Interviewer: The starting design is a 70-residue minibinder against an ABC transporter domain-containing protein.

The target: MTAPRQQPPRLTLDNVSHTHRGAGHPALERLSLDLGPGVVALLGPNGAGKSTLMRILATVVRPTAGRVLWNGTDTARRPEPLRRVLGYLPQDFGAPARLTAAEFLRYLAAAKGLPHRAARARTAELLAAVNLGGEANRRLGAMSGGMRQRVGIAQALLNDPRLLIVDEPTVGLDPGERSRFLDLLGELAADRIVLLSTHIVTDAAASADRIAVLSGGRLRRAGTVAELLRHTAGSVFETVVPSSELPLMRARWQIVRTARAEHGVRVRLLAPGGRPPEGAAPAAPELEDAYRLLVGEQPSAAFAAGVGAGVPA

The starting binder: DDERKEIVRDLIDLLKELLPEADDPEEREFIERLLAAARAYLDSDDGDDRVFDELKDAVTRIVQFGAYAR

Computed backbone of the complex, before any changes:
Amino acid sequence: MTAPRQQPPRLTLDNVSHTHRGAGHPALERLSLDLGPGVVALLGPNGAGKSTLMRILATVVRPTAGRVLWNGTDTARRPEPLRRVLGYLPQDFGAPARLTAAEFLRYLAAAKGLPHRAARARTAELLAAVNLGGEANRRLGAMSGGMRQRVGIAQALLNDPRLLIVDEPTVGLDPGERSRFLDLLGELAADRIVLLSTHIVTDAAASADRIAVLSGGRLRRAGTVAELLRHTAGSVFETVVPSSELPLMRARWQIVRTARAEHGVRVRLLAPGGRPPEGAAPAAPELEDAYRLLVGEQPSAAFAAGVGAGVPA
Amino acid sequence: DDERKEIVRDLIDLLKELLPEADDPEEREFIERLLAAARAYLDSDDGDDRVFDELKDAVTRIVQFGAYAR
Repeated sequence: MTAPRQQPPRLTLDNVSHTHRGAGHPALERLSLDLGPGVVALLGPNGAGKSTLMRILATVVRPTAGRVLWNGTDTARRPEPLRRVLGYLPQDFGAPARLTAAEFLRYLAAAKGLPHRAARARTAELLAAVNLGGEANRRLGAMSGGMRQRVGIAQALLNDPRLLIVDEPTVGLDPGERSRFLDLLGELAADRIVLLSTHIVTDAAASADRIAVLSGGRLRRAGTVAELLRHTAGSVFETVVPSSELPLMRARWQIVRTARAEHGVRVRLLAPGGRPPEGAAPAAPELEDAYRLLVGEQPSAAFAAGVGAGVPA
Repeated sequence: DDERKEIVRDLIDLLKELLPEADDPEEREFIERLLAAARAYLDSDDGDDRVFDELKDAVTRIVQFGAYAR
């Protein structure tokens, strides 16, 4: 890799909104976030606005309102400084099956303007950096999913980026490949901003210094795991109930998980505001609880339809 | 100039390998247009710096974003 830069990079989103042409509702609403070096996980369900946000940060789409600042400079006015140091790994990048890893990277290095000699040297360096040095002449079609994802990281690193965006990178990887890939992202984040897009809570927990929870086009909360757990404190409860009671409980509380218990079903649930089922005990929050709380629980259909007197917020 | 044409030949080689991998008809059509533009660049006596830069950017974006990057 090249020598470290003198100043750490900074990416600032200032009230970013976006409505796609012809859409009846915005994809993003007034999103603000300030990022420096490290892994930040953009965590949220599919459809939460993650793809729209990533395309805006990659300067492929201009936001409808608000602004994105790269090291203080508005990327809508001057996108070139960010584009020069941007690396992007899509979930399904174009990996031509007949090319070897070395050929693919060399051609992309040429597309980034590297002369042939520099392109060959950079390719060898990057394959070594992603632990594929011995696989340079293997065709991409003969590689495992995990190996192809490592080639994908290598292509994203060709221009020595300061911002690396990685979209749902662990889908299709076995557990060992997943763990090694997330470790690689952490190593790359020492002097870079690494933005990891995922809907998988355990990936965010395993890799991210900060987590930004996105739902319904809005940033619900951003912080460390510890900060998100602190926000969730007092909202998590456990109880054991007969299986026959689960439907009634689901109508009133968001159930995070269930497990078999000696005398029924152990139920972990959310009760923000401290109104759990009678007999339920407080439980220490986990990141899944924080995620579920922030993405939101919806009232049951019976309560939403005005069936009876609801409990006031 | 010779270096630029060498790069464009490499871009053509990559585009030819990307074409059969393109699932979307709009993406395939875009790749075919880029191939035509790259071949025209090679046939020109004096390549335009702007066209050269646009070809490089378009190929990079196809790999990273697919047809939606055009």

How does it sit?

Designer: Two helices make most of the contact. Helix 1 lays Ile7, Leu11 and Leu14 along the target helix spanning Phe104 to Ala111. Helix 3 puts Val63 against the target's Phe104 and Leu108, and Phe65 against its Ala58, Val60 and Tyr88. Every structure and binding effect we discuss is computed rather than measured.

Interviewer: The first round changes binder Glu3 and Glu6 to Lys. Glu3 touches target Pro115, and Glu6 hydrogen-bonds to target His116. Does this reduce affinity?

Designer: Yes, predicted affinity falls, so the starting design remains the incumbent, our best so far. Neither lysine keeps a steady contact, binder Asp10 loses target His116, and binder Val63 loses its backbone hydrogen bond to target Gly94. Positive charge may suit this patch poorly, though neither substitution can be blamed alone.

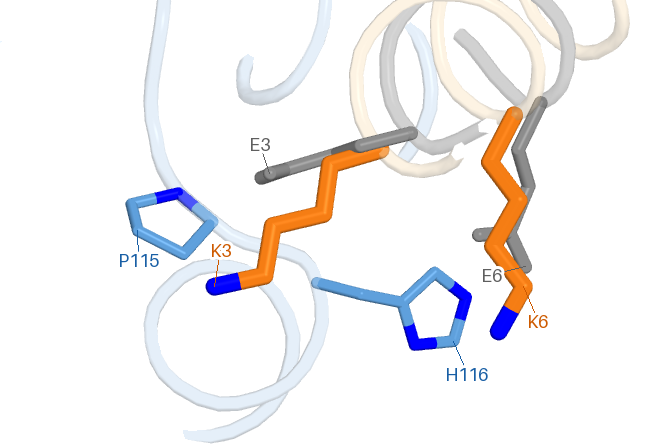
Glu3 to Lys and Glu6 to Lys, with old side chains gray, new ones orange, and target Pro115 and His116 blue. Only one of the repeated predictions is pictured each time, with dashes for its possible hydrogen bonds; some don't hold up in repeat predictions, and the text doesn't count them.

Interviewer: Binder Glu17 touches target Pro96 and Leu99 and forms a salt bridge with Arg98. Does Glu17 to Gln bind more tightly or more loosely?

Designer: Neither; it is predicted to bind about as well and is not kept. Glutamine loses the salt bridge but preserves the packing, suggesting that this charge pair adds little.

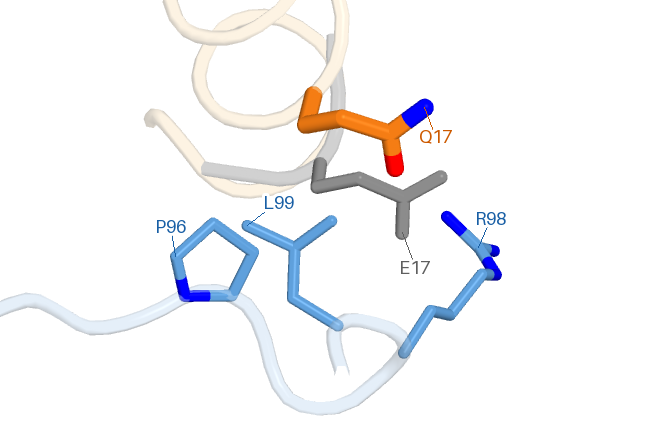
Glu17 to Gln beside target Pro96, Arg98 and Leu99.

Interviewer: Binder Pro20 only grazes target Arg98. Assume Pro20 to Asp is introduced. Is binding predicted to drop?

Designer: No, it is predicted to stay level, and the incumbent stands. Aspartate forms a salt bridge with Arg98, while binder Asp10 loses target His116. These may cancel, or the new pair may gain little over contact with water.

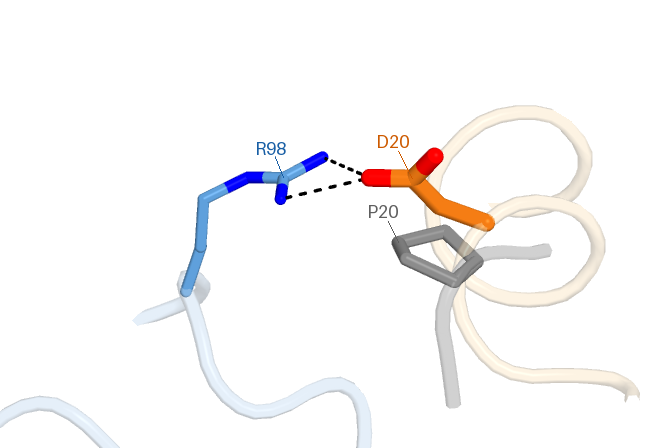
Pro20 to Asp beside target Arg98.

Interviewer: Binder Ile7 rests on target Ala110. Does Ile7 to Met weaken or strengthen the association?

Designer: It strengthens the modelled association, and Met7 is carried forward. Methionine keeps Ala110 and reaches the target's Gly113, Leu114 and Pro115, while binder Leu11 also gains Ala110. The longer, flexible side chain probably fits where the target helix gives way to a loop.

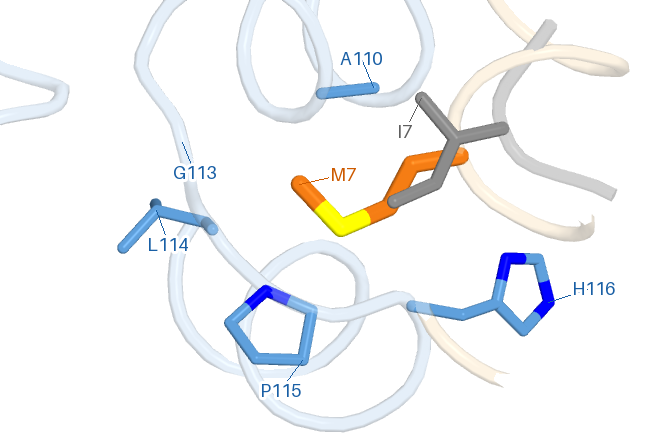
Ile7 to Met beside target Ala110, Gly113, Leu114 and Pro115.

Interviewer: Binder Leu11 now touches target Ala110 and Ala111. Does Leu11 to Val reduce affinity?

Designer: Yes, it reduces the computed affinity, so leucine stays. Valine holds only Ala111, and binder Glu21 loses its hydrogen bond to the backbone of target Ala97. Valine seems too short to cover both alanines, and it is generally less comfortable in a helix.

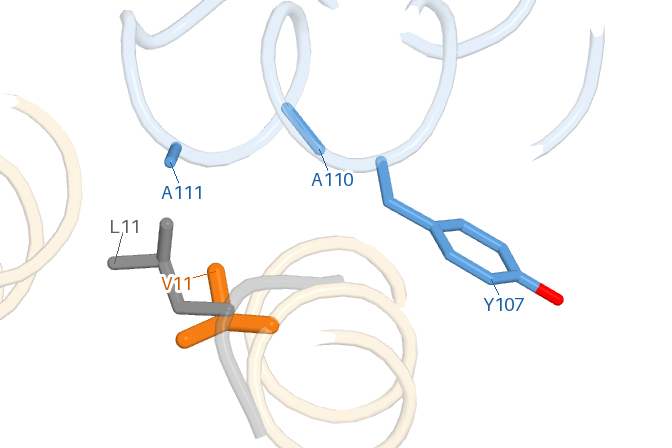
Leu11 to Val beside target Tyr107, Ala110 and Ala111.

Interviewer: Next come Lys56 to Gln and Gln64 to Glu. Binder Lys56 touches target Ala111, while Gln64 lies against target Tyr88 and hydrogen-bonds to its backbone. Is binding tighter or looser?

Designer: Tighter than the incumbent, by prediction, and both are kept. Gln56 retains Ala111 and hydrogen-bonds to the backbone of target Ala110. Glu64 still touches Tyr88 but trades its hydrogen bond for a salt bridge with target Lys112, which binder Thr60 now touches too. Either new polar link could account for the gain.

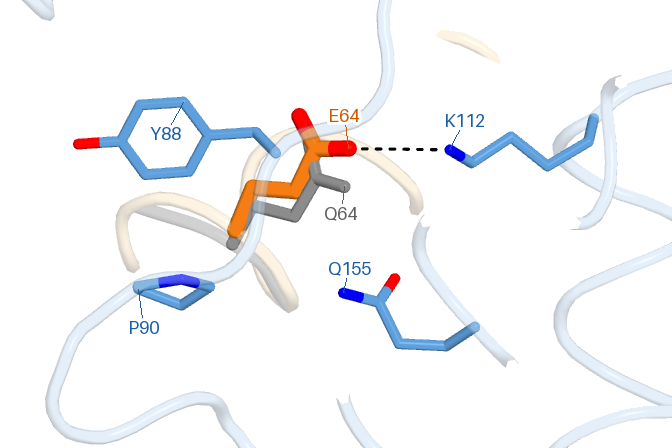
Gln64 to Glu beside target Tyr88, Pro90, Lys112 and Gln155.

Interviewer: Assume Glu3 to Val, Arg61 to Ile, Glu64 to Arg and Tyr68 to Asp enter the binder together. Glu3 touches target Pro115, Glu64 meets target Tyr88 and Lys112, and the other two have no stable contact in the incumbent. Is binding predicted to drop?

Designer: Yes, it is predicted to drop sharply, and none is kept. No reliable bound arrangement emerges, so the new contacts are unknown. Arg64 might repel target Lys112, but this round cannot separate that from the other changes.

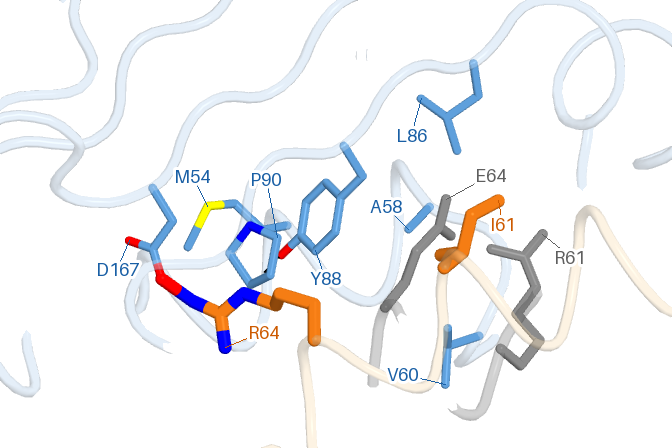
Glu64 to Arg and Arg61 to Ile, with target residues including Ala58, Val60, Tyr88 and Pro90.

Interviewer: Now take Glu6 to Pro, Leu14 to Gln, Thr60 to Ser and Arg61 to Met. Binder Glu6 touches target His116, Leu14 lies on target Phe104, Tyr107 and Leu108, and Thr60 meets target Lys112. Arg61 has no regular partner. Does the association weaken or strengthen?

Designer: It weakens greatly in the prediction, so the incumbent stands. The binder cannot be placed with confidence. Proline can break a helix, and glutamine puts a polar group against a hydrophobic patch. Both are plausible causes, but neither is isolated.

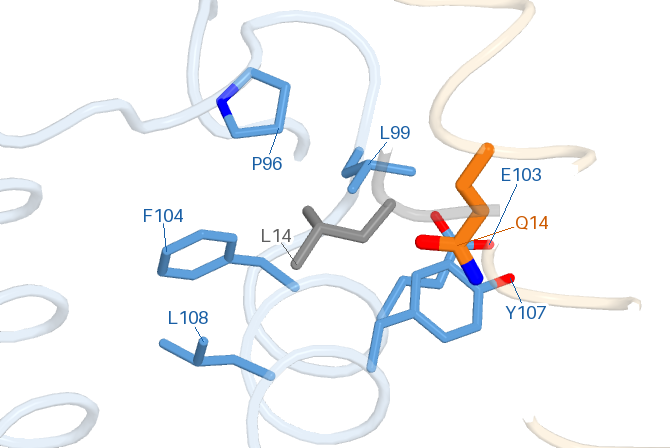
Leu14 to Gln, with the variant laid onto the earlier design's pose, beside target Phe104, Tyr107 and Leu108.

Interviewer: Does Leu11 to Phe, at the binder position covering target Ala110 and Ala111, reduce affinity?

Designer: Yes, predicted affinity falls a long way, and leucine stays. Phenylalanine touches both alanines, binder Met7 loses target Gly113, and binder Thr60 gains a hydrogen bond to the backbone of target Ala111. Those shifts hardly explain so large a loss. Since valine also does worse, I infer a snug site that the ring overcrowds.

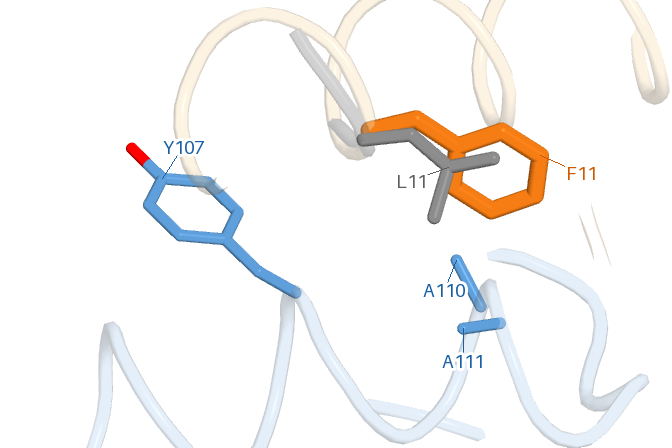
Leu11 to Phe beside target Tyr107, Ala110 and Ala111.

Interviewer: Binder Glu6 rests against target His116. Does Glu6 to Gln bind more tightly or more loosely?

Designer: Neither; expected binding is about the same, so Glu6 stays. Glutamine still touches His116, which suggests that this contact needs no negative charge.

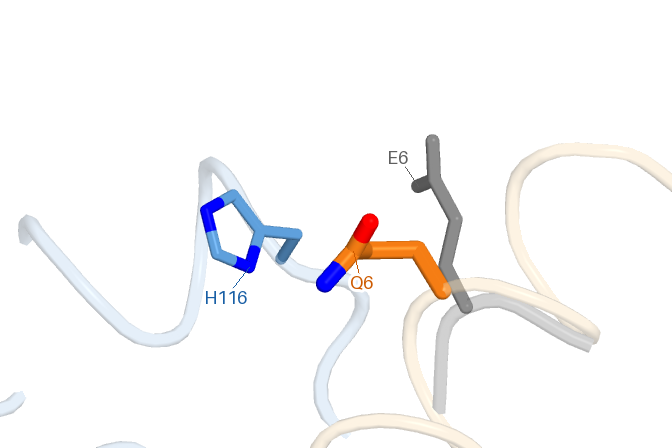
Glu6 to Gln beside target His116.

Interviewer: Binder Phe65 contacts target Ala58, Val60 and Tyr88. With Phe65 to His, is binding predicted to drop?

Designer: No, it is predicted to hold level, and the incumbent is unchanged. Histidine keeps Val60 and Tyr88 but loses Ala58, and binder Val63 loses target Phe104. A smaller, more polar ring apparently suffices here.

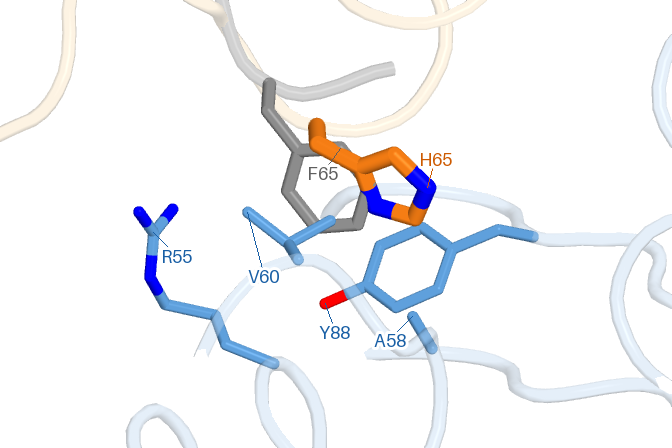
Phe65 to His beside target Arg55, Ala58, Val60 and Tyr88.

Interviewer: This round combines Met7 to Trp, Gln56 to Leu, Thr60 to Trp and Phe65 to Leu. Binder Met7 covers target Ala110 and the following loop, Gln56 meets target Ala110 and Ala111, Thr60 touches target Lys112, and Phe65 sits on the patch just described. Is the association weaker or stronger?

Designer: Far weaker, as computed, and all four are dropped. There is no trustworthy placement to inspect. The tryptophans may crowd the interface, and leucine's side chain cannot make the hydrogen bond of Gln56, but the individual effects are unknown.

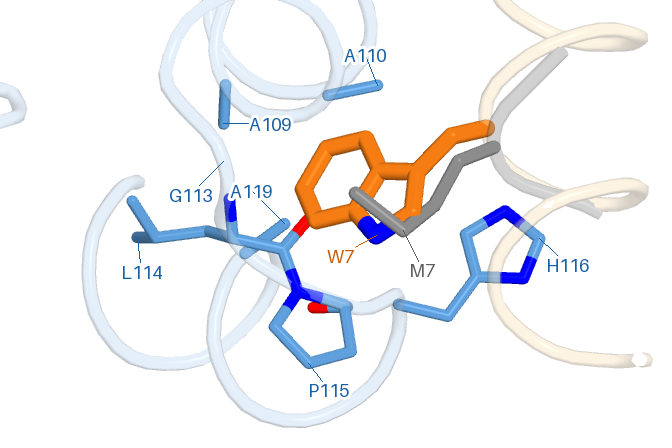
Met7 to Trp, with the variant laid onto the earlier design's pose, beside target Ala110, Gly113, Leu114 and Pro115.

Interviewer: In the incumbent, Asp10 has a salt bridge with target Arg106, contact with Tyr107 and a hydrogen bond to His116. Does Asp10 to Asn reduce affinity?

Designer: No, it leaves predicted affinity about as it is, and Asp10 stays. Asparagine keeps only Tyr107, and binder Thr60 loses target Lys112. The two polar links probably contribute little overall.

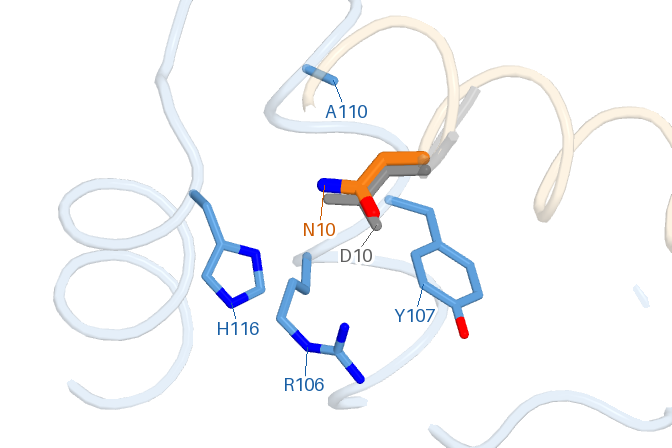
Asp10 to Asn beside target Arg106, Tyr107, Ala110 and His116.

Interviewer: Binder Asp13 also touches target Tyr107. Does Asp13 to Lys bind more tightly or more loosely?

Designer: More tightly, according to the prediction, so Lys13 joins the incumbent. It touches the same tyrosine, and the contacts do not explain the gain. Its long chain may lie better against the ring, or it may ease repulsion among the binder's nearby acidic residues.

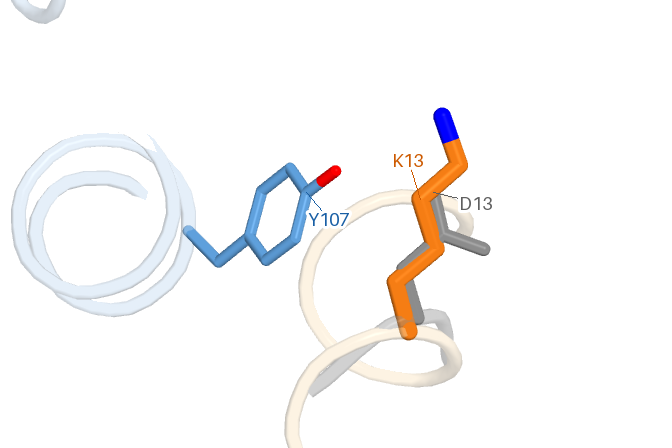
Asp13 to Lys beside target Tyr107.

Interviewer: Assume Asp1 to Met, Leu18 to Phe, Pro20 to Ala and Asp57 to Trp. Binder Leu18 touches target Pro96, Asp57 just brushes target Arg83, and the others make no lasting contact. Is binding predicted to drop?

Designer: No, it is predicted to rise, and all four are kept. Phe18 covers target Gly94 and Pro96, Trp57 lies on target Val60 and Arg83, and Met1 and Ala20 have no steady partners. Binder Leu14 gains target Pro96, and binder Val63 makes a backbone hydrogen bond with target Gly94, though binder Thr60 loses target Lys112. The larger rings plausibly help by covering more surface, but no single substitution can take the credit.

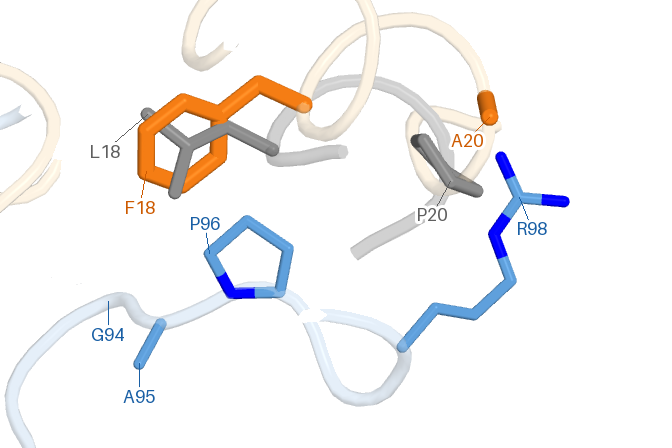
Leu18 to Phe and Pro20 to Ala beside target Gly94, Ala95, Pro96 and Arg98.

Interviewer: Which design is best overall?

Designer: That one, carrying Met1, Met7, Lys13, Phe18, Ala20, Gln56, Trp57 and Glu64. It is predicted to bind far better than the start, with a confidently modelled interface.

Its sequence: MDERKEMVRDLIKLLKEFLAEADDPEEREFIERLLAAARAYLDSDDGDDRVFDELQWAVTRIVEFGAYAR

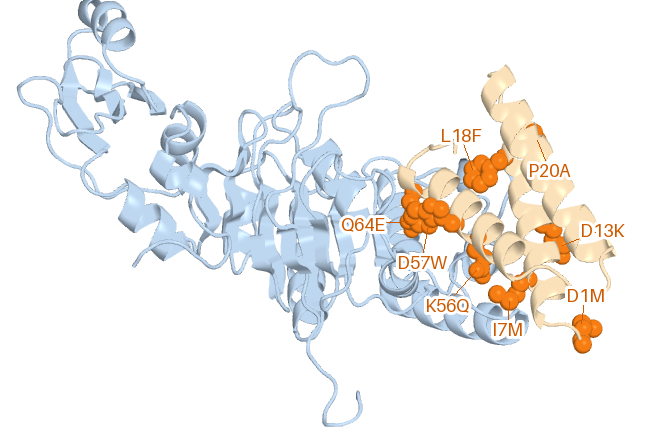
The whole final complex, with the target pale blue, the binder pale orange and side chains that differ from the start as orange spheres.

Interviewer: What does this target want from a binder?

Designer: The predictions favor a well-fitted hydrophobic stripe on helix 1: flexible Met7 reaching the target's Gly113 to Pro115 loop, medium-sized Leu11 over its Ala110 and Ala111, and probably Leu14 on its Phe104, Tyr107 and Leu108. Beside that stripe, they prefer lysine to aspartate at binder position 13.

On helix 3, the favored design keeps nonpolar Val63 and offers Gln56 to the target's backbone and Glu64 to its Lys112. That polar pair, like the binder's aromatic Phe18 and Trp57, is supported only in combination. Binder positions 6, 10 and 17 each tolerate a neutral amide, and 65 accepts histidine.

The predictions argue against valine or phenylalanine at binder position 11, and against lysines at 3 and 6 together. More tentatively, they warn against proline at 6, a polar residue at 14, tryptophans at 7 and 60, and positive charge at 64.